Interviewer: The target is a DUF302 domain-containing protein from Betaproteobacteria: MKSVVSILAVTLTLATQAFAAPPKPMSLDDSASFLIDAPTAEKIWKETTPARVTKLYPIRKFRFVSEITGGFTENKTCVVTARAMLLPVVLLPVQGTKVVYAPIKSATAFDAVPSLSREQCQGVARTKLKEAIQSLSASLAAS

The starting design is an 80-residue minibinder: QEIRLSPDVTVRADGDDLHVKVDDGTPRIRGASNYTSEEEVVQLLVMGLQAASAPSGLSARRARRQAREALRAFRRLRRQ

Modelled complex:
């Protein structure tokens, strides 16, 4: 005798309830996840962008967008490109699929650093994002 | 010191580091003088120049020529 009946154990987790919607982030991050995550990018945007710039470009009408790409070459050089952009909200991608951005202003920071660990390369990504935001902010304040 | 390659492109040496200033950025190759392969430095510069030129779209051929010019200028600056 032998038929074994599989019992599906369904653990129903009760859906928690609706709380007030979280505040809208000032930035949208479209980066390589192994280099930086969205919460870290948002923190850097908030800490680096001058209040004067956010007053000129309020998040109701505009969004700051970051795109960090790169990784390691075959010769173990950490290569990082950080692009900081300002877009009108009406031009943001609806789906989150990869699209070509058409920013009002952008700035780029690039670094190639040999012989870094993965964690050190992630540090370069944070530094380059900060530099790109500083450059974008200076350009926006000058106009 | 620096060397101006064109109205929009300037090369600067900062010790072992190569800086190229272009319209939308300043690509940097850290320790560029310490690479054994010239082609590796050229490829890194192409990546940086293309990134700084997006979305205008610098072609790979033009980026490579510009990278070779920048590397030659860097070497000249270091000999001074």
């Amino acid at each position: 005798m032998k038929s074994v009946v599989s019992i599906l154990a369904v653990t129903l987790t009760l859906a928690t309830q609706a709380f007030a919607a979280p505040p809208k982030p000032m930035s949208l991050d479209d980066s390589a996840s192994f280099l930086i995550d969205a919460p870290t990018a948002e923190k850097i945007w908030k800490e680096t962008t001058p209040a004067r710039v956010t007053k000129l470009y309020p998040i109701r009408k505009f969004r700051f967008v970051s795109e960090i790409t790169g990784g390691f070459t075959e010769n173990k050089t950490c290569v990082v490109t950080a692009r900081a952009m300002l877009l009108p909200v009406v031009l943001l991608p609806v789906q989150g699929t990869k699209v070509v951005y058409a920013p009002i202003k952008s700035a780029t920071a690039f670094d190639a650093v040999p012989s870094l660990s993965r964690e050190q390369c992630q540090g370069v990504a944070r530094t380059k994002l900060k530099e790109a935001i500083q450059s974008l902010s200076a350009s926006l304040a000058a106009s | 010191q620096e060397i101006r390659l064109s109205p929009d492109v300037t090369v600067r040496a900062d010790g072992d580091d190569l800086h190229v200033k272009v319209d939308d950025g300043t690509p940097r190759i850290r320790g560029a003088s310490n690479y054994t392969s010239e082609e590796e430095v050229v490829q890194l510069l192409v990546m940086g120049l293309q990134a700084a030129s997006a979305p205008s779209g610098l072609s790979a051929r033009r980026a490579r020529r510009q990278a070779r010019e920048a590397l030659r200028a860097f070497r000249r600056l270091r000999r001074q």

Where do they meet?

Designer: Along a target strand. The binder's D24, R28 and R30 make backbone hydrogen bonds to target T108 and A112, while its first helix lies against target V79, T81 and F110. All structures and binding effects here are computed predictions, not measurements. Each design is compared with the best so far, the reference.

Interviewer: What happens with the binder swaps G48W and A52T?

Designer: These first-helix residues only graze target F110 and T108, respectively. The pair is predicted to destabilize the complex and is dropped. No reliable pose emerges; there may be too little room for the larger side chains.

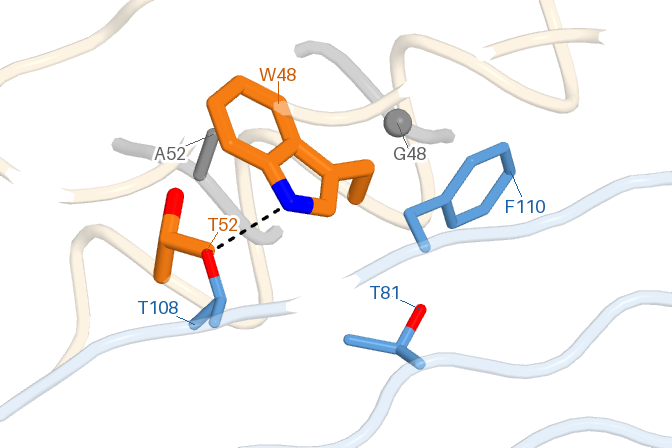
G48W and A52T near target T81, T108 and F110, with old side chains gray, new ones orange and target residues blue. Throughout, dashed lines are the polar contacts of just the one model drawn; the text follows the consensus of the predictions, so the two can differ.

Interviewer: And D24L, R28K, L44F and A54S?

Designer: D24 bonds to target T108's backbone, R28 forms a salt bridge with target D111, L44 rests on target A112, and A54 brushes target R83. This design is predicted to bind more weakly, so the start remains the reference. Its placement is uncertain, and no single swap can be blamed.

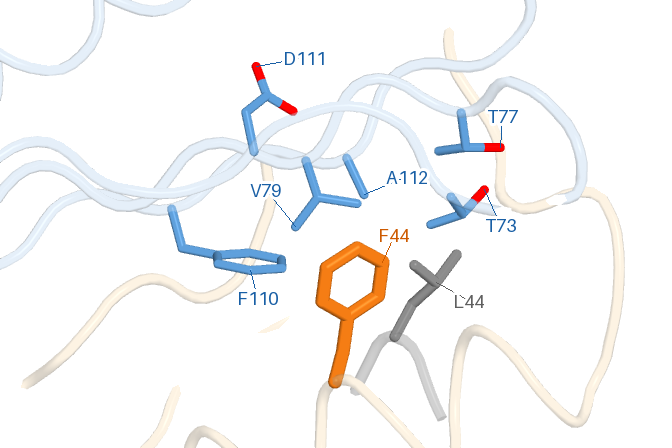
L44F, laid onto the earlier pose, near target V79, F110 and A112.

Interviewer: What about I29F, L44Y, G48M and P55I?

Designer: I29 and L44 lie against target F110 and A112; G48 and P55 skim target F110 and R83. By the model, binding is less likely, and the swaps are discarded. There is no dependable pose, but so much added bulk could crowd the interface.

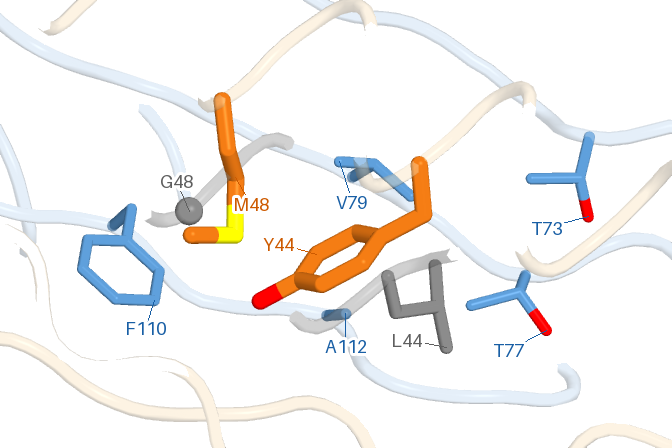
L44Y and G48M near target V79, F110 and A112.

Interviewer: Suppose only L44K is made?

Designer: That replaces the leucine against target A112. It is predicted to destabilize the complex and isn't kept. With no settled pose, I can only infer that a charge is costly beside this largely nonpolar patch.

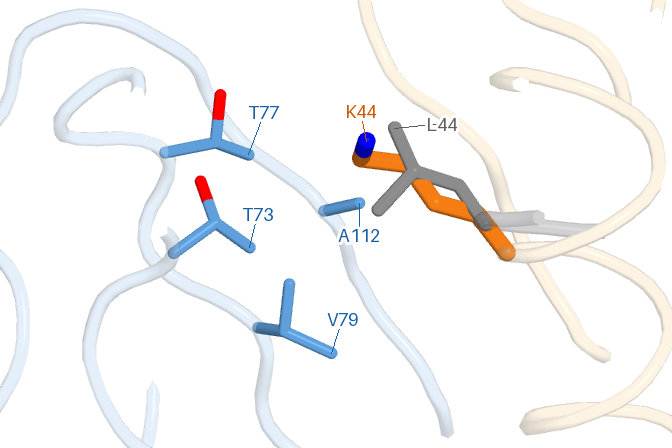
L44K near target T73, T77, V79 and A112.

Interviewer: How do A54R and P55E fare?

Designer: Both original helix residues hardly reach target R83. The design is predicted to bind more tightly and becomes the reference. R54 forms a salt bridge with target E67 and lies against target R83 despite their like charges. E55 pairs with that same arginine and contacts target P103. Longer side chains with complementary charges probably help, though neither swap is isolated.

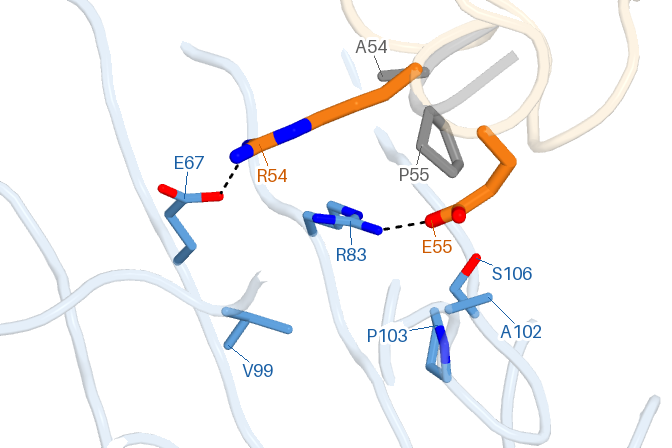
A54R and P55E near target E67, R83 and P103.

Interviewer: What do T26L and E40Q do?

Designer: T26, on the binder's fourth strand, brushes target T108, and helix residue E40 hydrogen-bonds to target N75. Binding is far less likely, by the model, so neither is kept. No trustworthy pose remains to explain why.

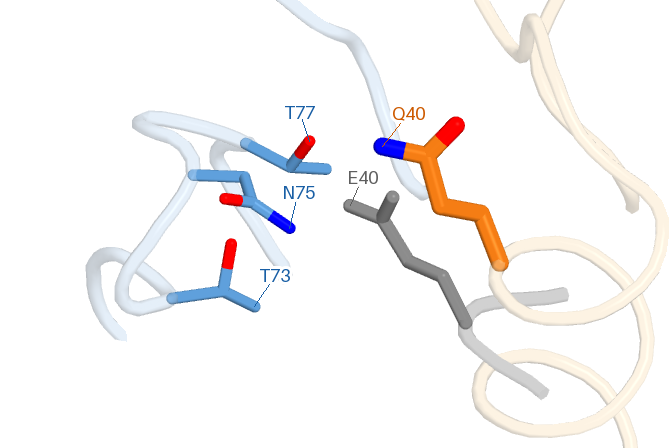
E40Q, laid onto the earlier pose, near target T73, N75 and T77.

Interviewer: And S6A, D24N, G25S and T36F?

Designer: S6 and T36 have no lasting target contact; D24 bonds to target T108's backbone, and G25 grazes that threonine. The set is predicted to stabilize the complex greatly, making this the reference.

N24 hydrogen-bonds to target S106's backbone, rests on target A107, and uses its own backbone to bond to target S135. S25 and T26 both bond to target T108's backbone. In the binder's loop, F36 covers target T77 and P114, while Y35 gains target P114 and S115. Binder E40 and A51 lose some packing. Better strand pairing and a newly engaged loop plausibly outweigh that, but the credit belongs to the set.

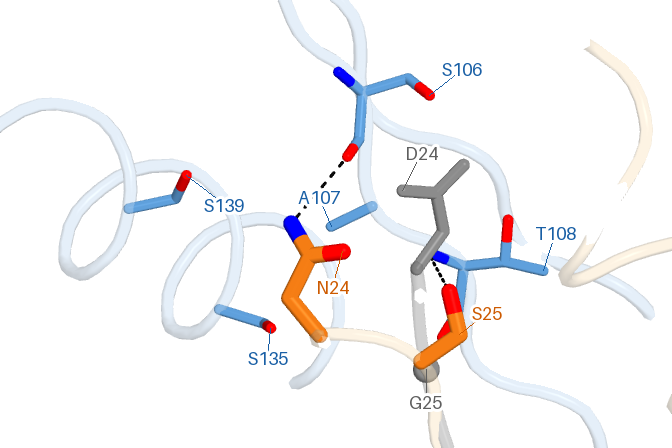
D24N and G25S near target S106, A107, T108 and S135, with the old binder laid onto the new pose.

Interviewer: What about A51T with E55M?

Designer: A51's backbone bonds to target R83, while E55 pairs with that arginine and hydrogen-bonds to target S106. The design is predicted to bind much more weakly and is dropped. Its pose is unresolved. Branched threonine may fit poorly in this helix, perhaps compounding the loss of glutamate's polar contacts.

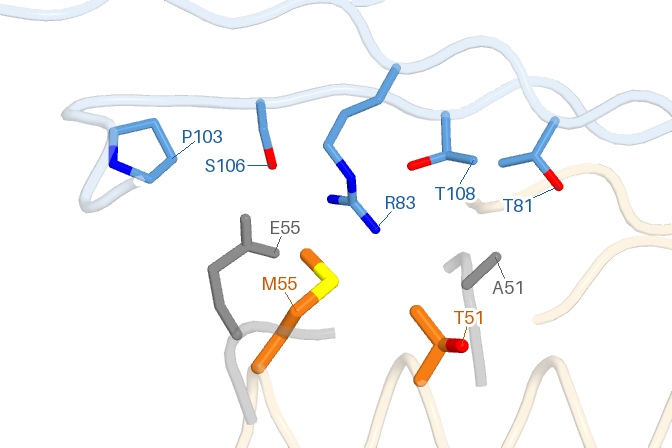
A51T and E55M, laid onto the earlier pose, near target T81, R83 and S106.

Interviewer: And P27I alone?

Designer: P27 sits in the fourth strand, against target F110. This swap is predicted to stabilize the complex greatly and joins the reference. I27 contacts the same ring, and binder R28 gains packing against target D111. Isoleucine favors strands and restores the backbone NH that proline lacks, so it probably steadies the strand while keeping a nonpolar contact.

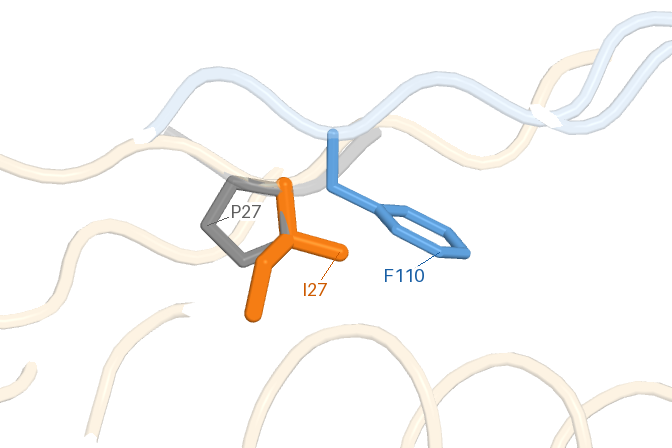
P27I beside target F110.

Interviewer: What comes of R30K and E40L?

Designer: R30 bonds to target A112's backbone and lies along target V113 and P114; E40 now only skims target N75. Predicted binding is about the same, so the reference stays. K30 loses the proline contact but keeps the others, and L40 remains marginal. The backbone bond may matter more than the side chain.

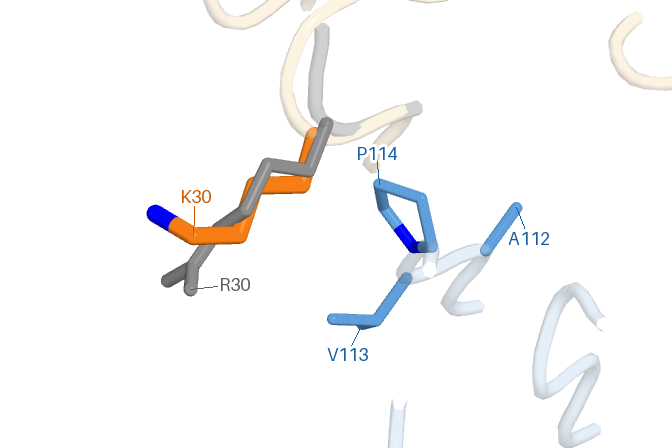
R30K near target A112, V113 and P114.

Interviewer: How about I29V and R54Y?

Designer: I29 brushes target A112, and R54 engages target E67 and R83. Predicted stability hardly moves, and neither is adopted. V29 stays peripheral. Y54 still lies against target R83, and binder A51 gains a backbone bond to it, but the salt bridges from positions 54 and 55 disappear. They seem dispensable in this setting.

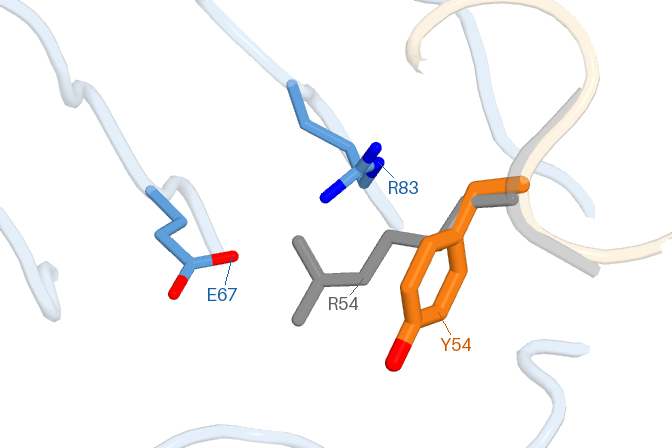
R54Y near target E67 and R83.

Interviewer: And E40S by itself?

Designer: E40 scarcely meets target N75. Binding is about as likely, by the model, and the reference holds. S40 has no persistent contact, suggesting that this position now contributes little.

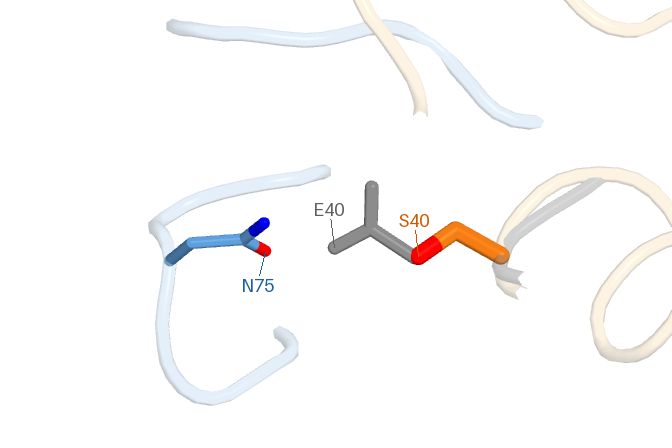
E40S near target N75.

Interviewer: What if F36Q accompanies E40R?

Designer: F36 covers target T77 and P114, with E40 at the fringe of target N75. Predicted binding is essentially unchanged, so neither carries forward. Q36 loses the packing, and binder Y35 leaves target P114, while R40 hydrogen-bonds to target N75. Either that bond compensates or the loop packing is not essential.

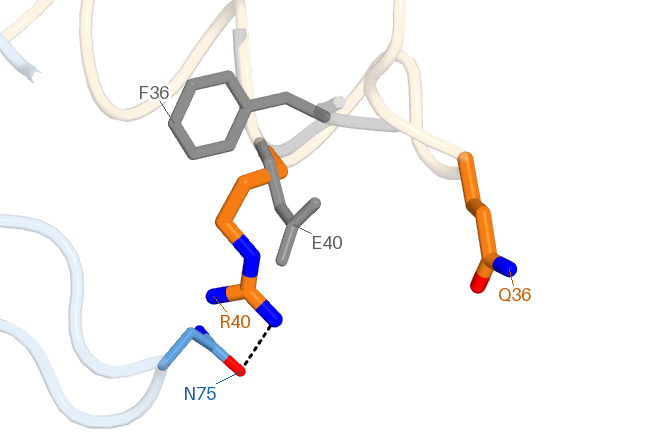
F36Q and E40R with target N75, the old binder laid onto the new pose.

Interviewer: What does L44N do?

Designer: L44 still rests on target A112. The complex is predicted to be about as stable, and leucine stays. N44 keeps that contact, while binder I29 and M47 gain target F110 and V79, respectively. Asparagine is close to leucine in size, so it may fit where lysine or an aromatic ring might not, though those appear on an earlier reference.

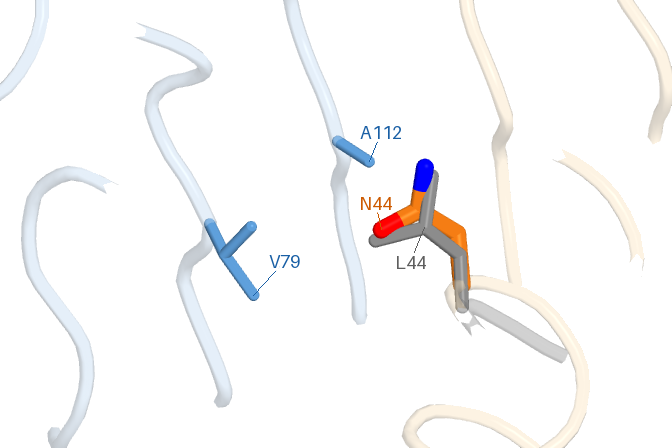
L44N near target V79 and A112.

Interviewer: And E2Y, D16N, T26S and Y35A?

Designer: E2 and D16 make no regular target contact. T26 pairs with the backbone of target T108 and F110, and Y35 meets target P114 and S115. Modelled binding is level with the reference, which stays. S26 preserves the backbone bonds, probably this position's main job. A35 still touches the proline but loses the hydrogen bond to the serine.

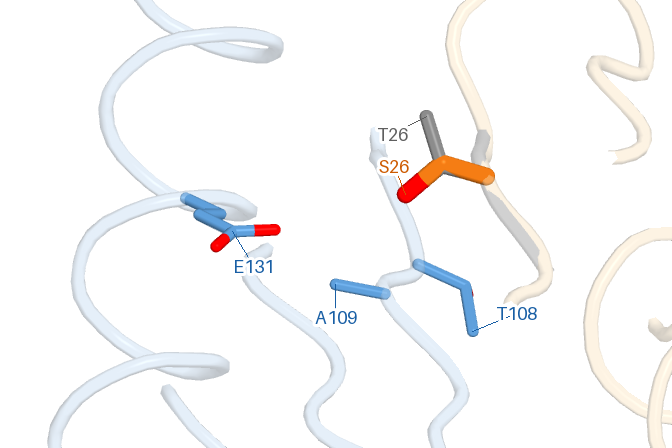
T26S near target T108, A109 and E131.

Interviewer: What about R28E, E40R, A51L and A52I?

Designer: R28 pairs with the target's backbone and forms a salt bridge with its D111, near its K128. E40 grazes target N75, A51 target T81 and T108, and A52 target T108. This design is predicted to bind far more weakly and is discarded.

E28 keeps the backbone bonds and pairs with target K128, but faces the negative charges of target D111 and E131. R40 has no steady partner. L51 presses on target T81 and F110, and I52 on target T108. The pose shifts, costing binder N24, R54 and E55 some contacts. Repulsion, a helix wedged outward, or both could be responsible.

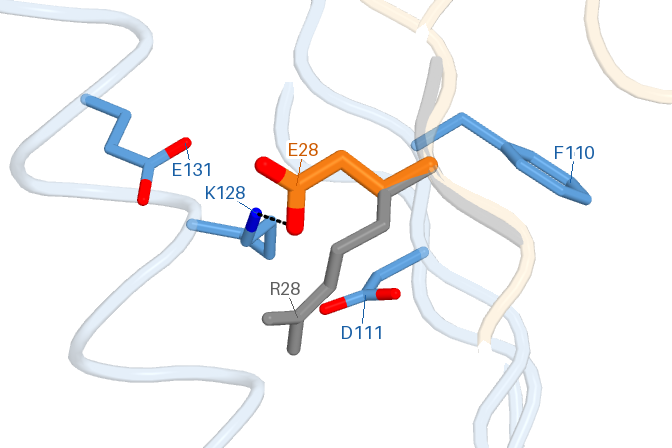
R28E near target D111, K128 and E131, with the old binder laid onto the new pose.

Interviewer: How do N24T and R54D compare?

Designer: N24 contacts target S106, A107 and S135, and R54 pairs with target E67. Predicted affinity is similar, leaving the reference in place. T24 reproduces asparagine's contacts, and D54 pairs with target R83 instead. With both charges nearby, the target apparently accommodates either sign.

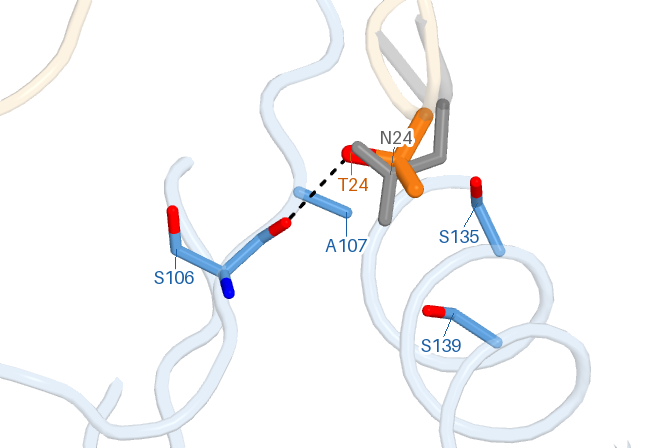
N24T near target S106, A107 and S135.

Interviewer: And Y35A, E40D, R54Y and E69A?

Designer: Y35 meets target P114 and S115, E40 skims target N75, and R54 engages target E67 and R83. E69, on the binder's second helix, has no stable contact. Predicted stability is much the same, and none is retained. A35 and Y54 still lie against target P114 and R83, respectively, which may be enough without their former polar bonds.

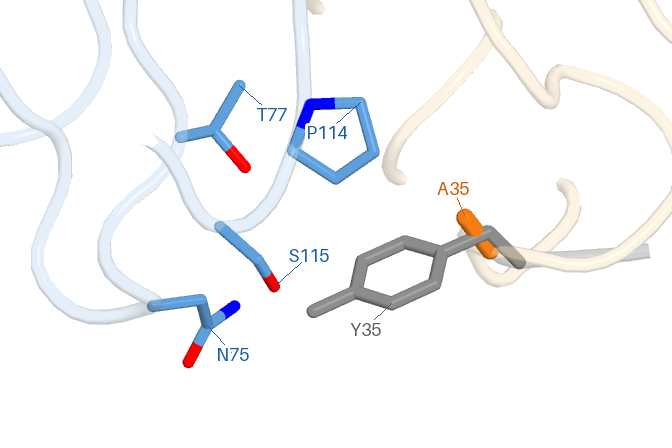
Y35A near target P114 and S115.

Interviewer: What happens with N24L, R28H, R30M and E55H?

Designer: N24 bonds to target S106 and S135, and R30 to target A112; R28 and E55 form salt bridges with target D111 and R83. By the model, binding is about equally likely, so the reference stands. L24 lies against target K105, A107 and S139, H28 hydrogen-bonds to target D111, and M30 preserves arginine's contacts. All three keep their backbone bonds, which may explain why it matters little that H55 hardly reaches the target.

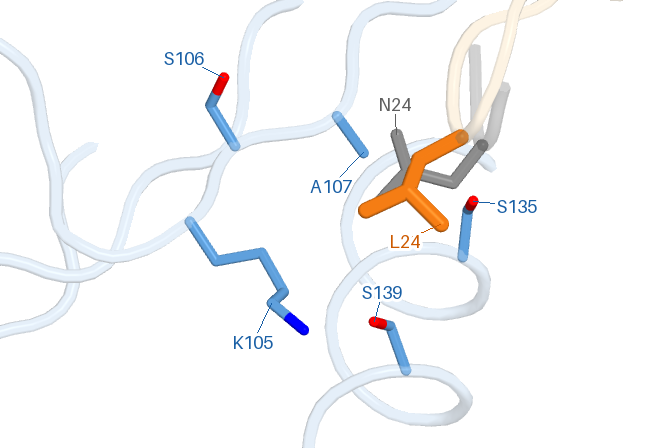
N24L near target K105, A107, S135 and S139.

Interviewer: Which design is best overall?

Designer: The one carrying S6A, D24N, G25S, P27I, T36F, A54R and P55E, which is predicted to bind far more tightly than the start, with a confidently modelled interface: QEIRLAPDVTVRADGDDLHVKVDNSTIRIRGASNYFSEEEVVQLLVMGLQAASRESGLSARRARRQAREALRAFRRLRRQ

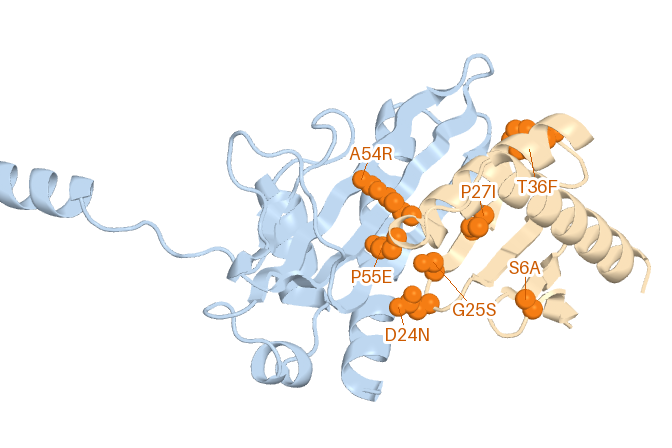
The final complex, with the target pale blue, the binder pale orange and side chains that differ from the start as orange spheres.

Interviewer: So what does this target want from a binder?

Designer: The predictions favor backbone pairing between binder positions 24 to 30 and the target strand from S106 to A112. The clearest side-chain preference is strand-forming, nonpolar isoleucine over proline at 27, against target F110. Small polar residues suit 25 and 26, and a hydrogen-bond donor at 28 suits target D111, while 24 and 30 accept varied side chains.

On the binder's helix, M47 covers target F110, and 44 accepts leucine or asparagine. Charged residues at 54 and 55 help as a pair near target E67 and R83, though they become replaceable later. Position 40 and the loop aromatics at 35 and 36 are also tolerant in the best design.

The predictions argue against lysine at 44. Less certainly, because these swaps come in groups, they disfavor aromatics at 44, leucine at 26, a negative charge at 28, and added bulk at 48, 51 and 52, where small residues appear to let the helix lie close to the target.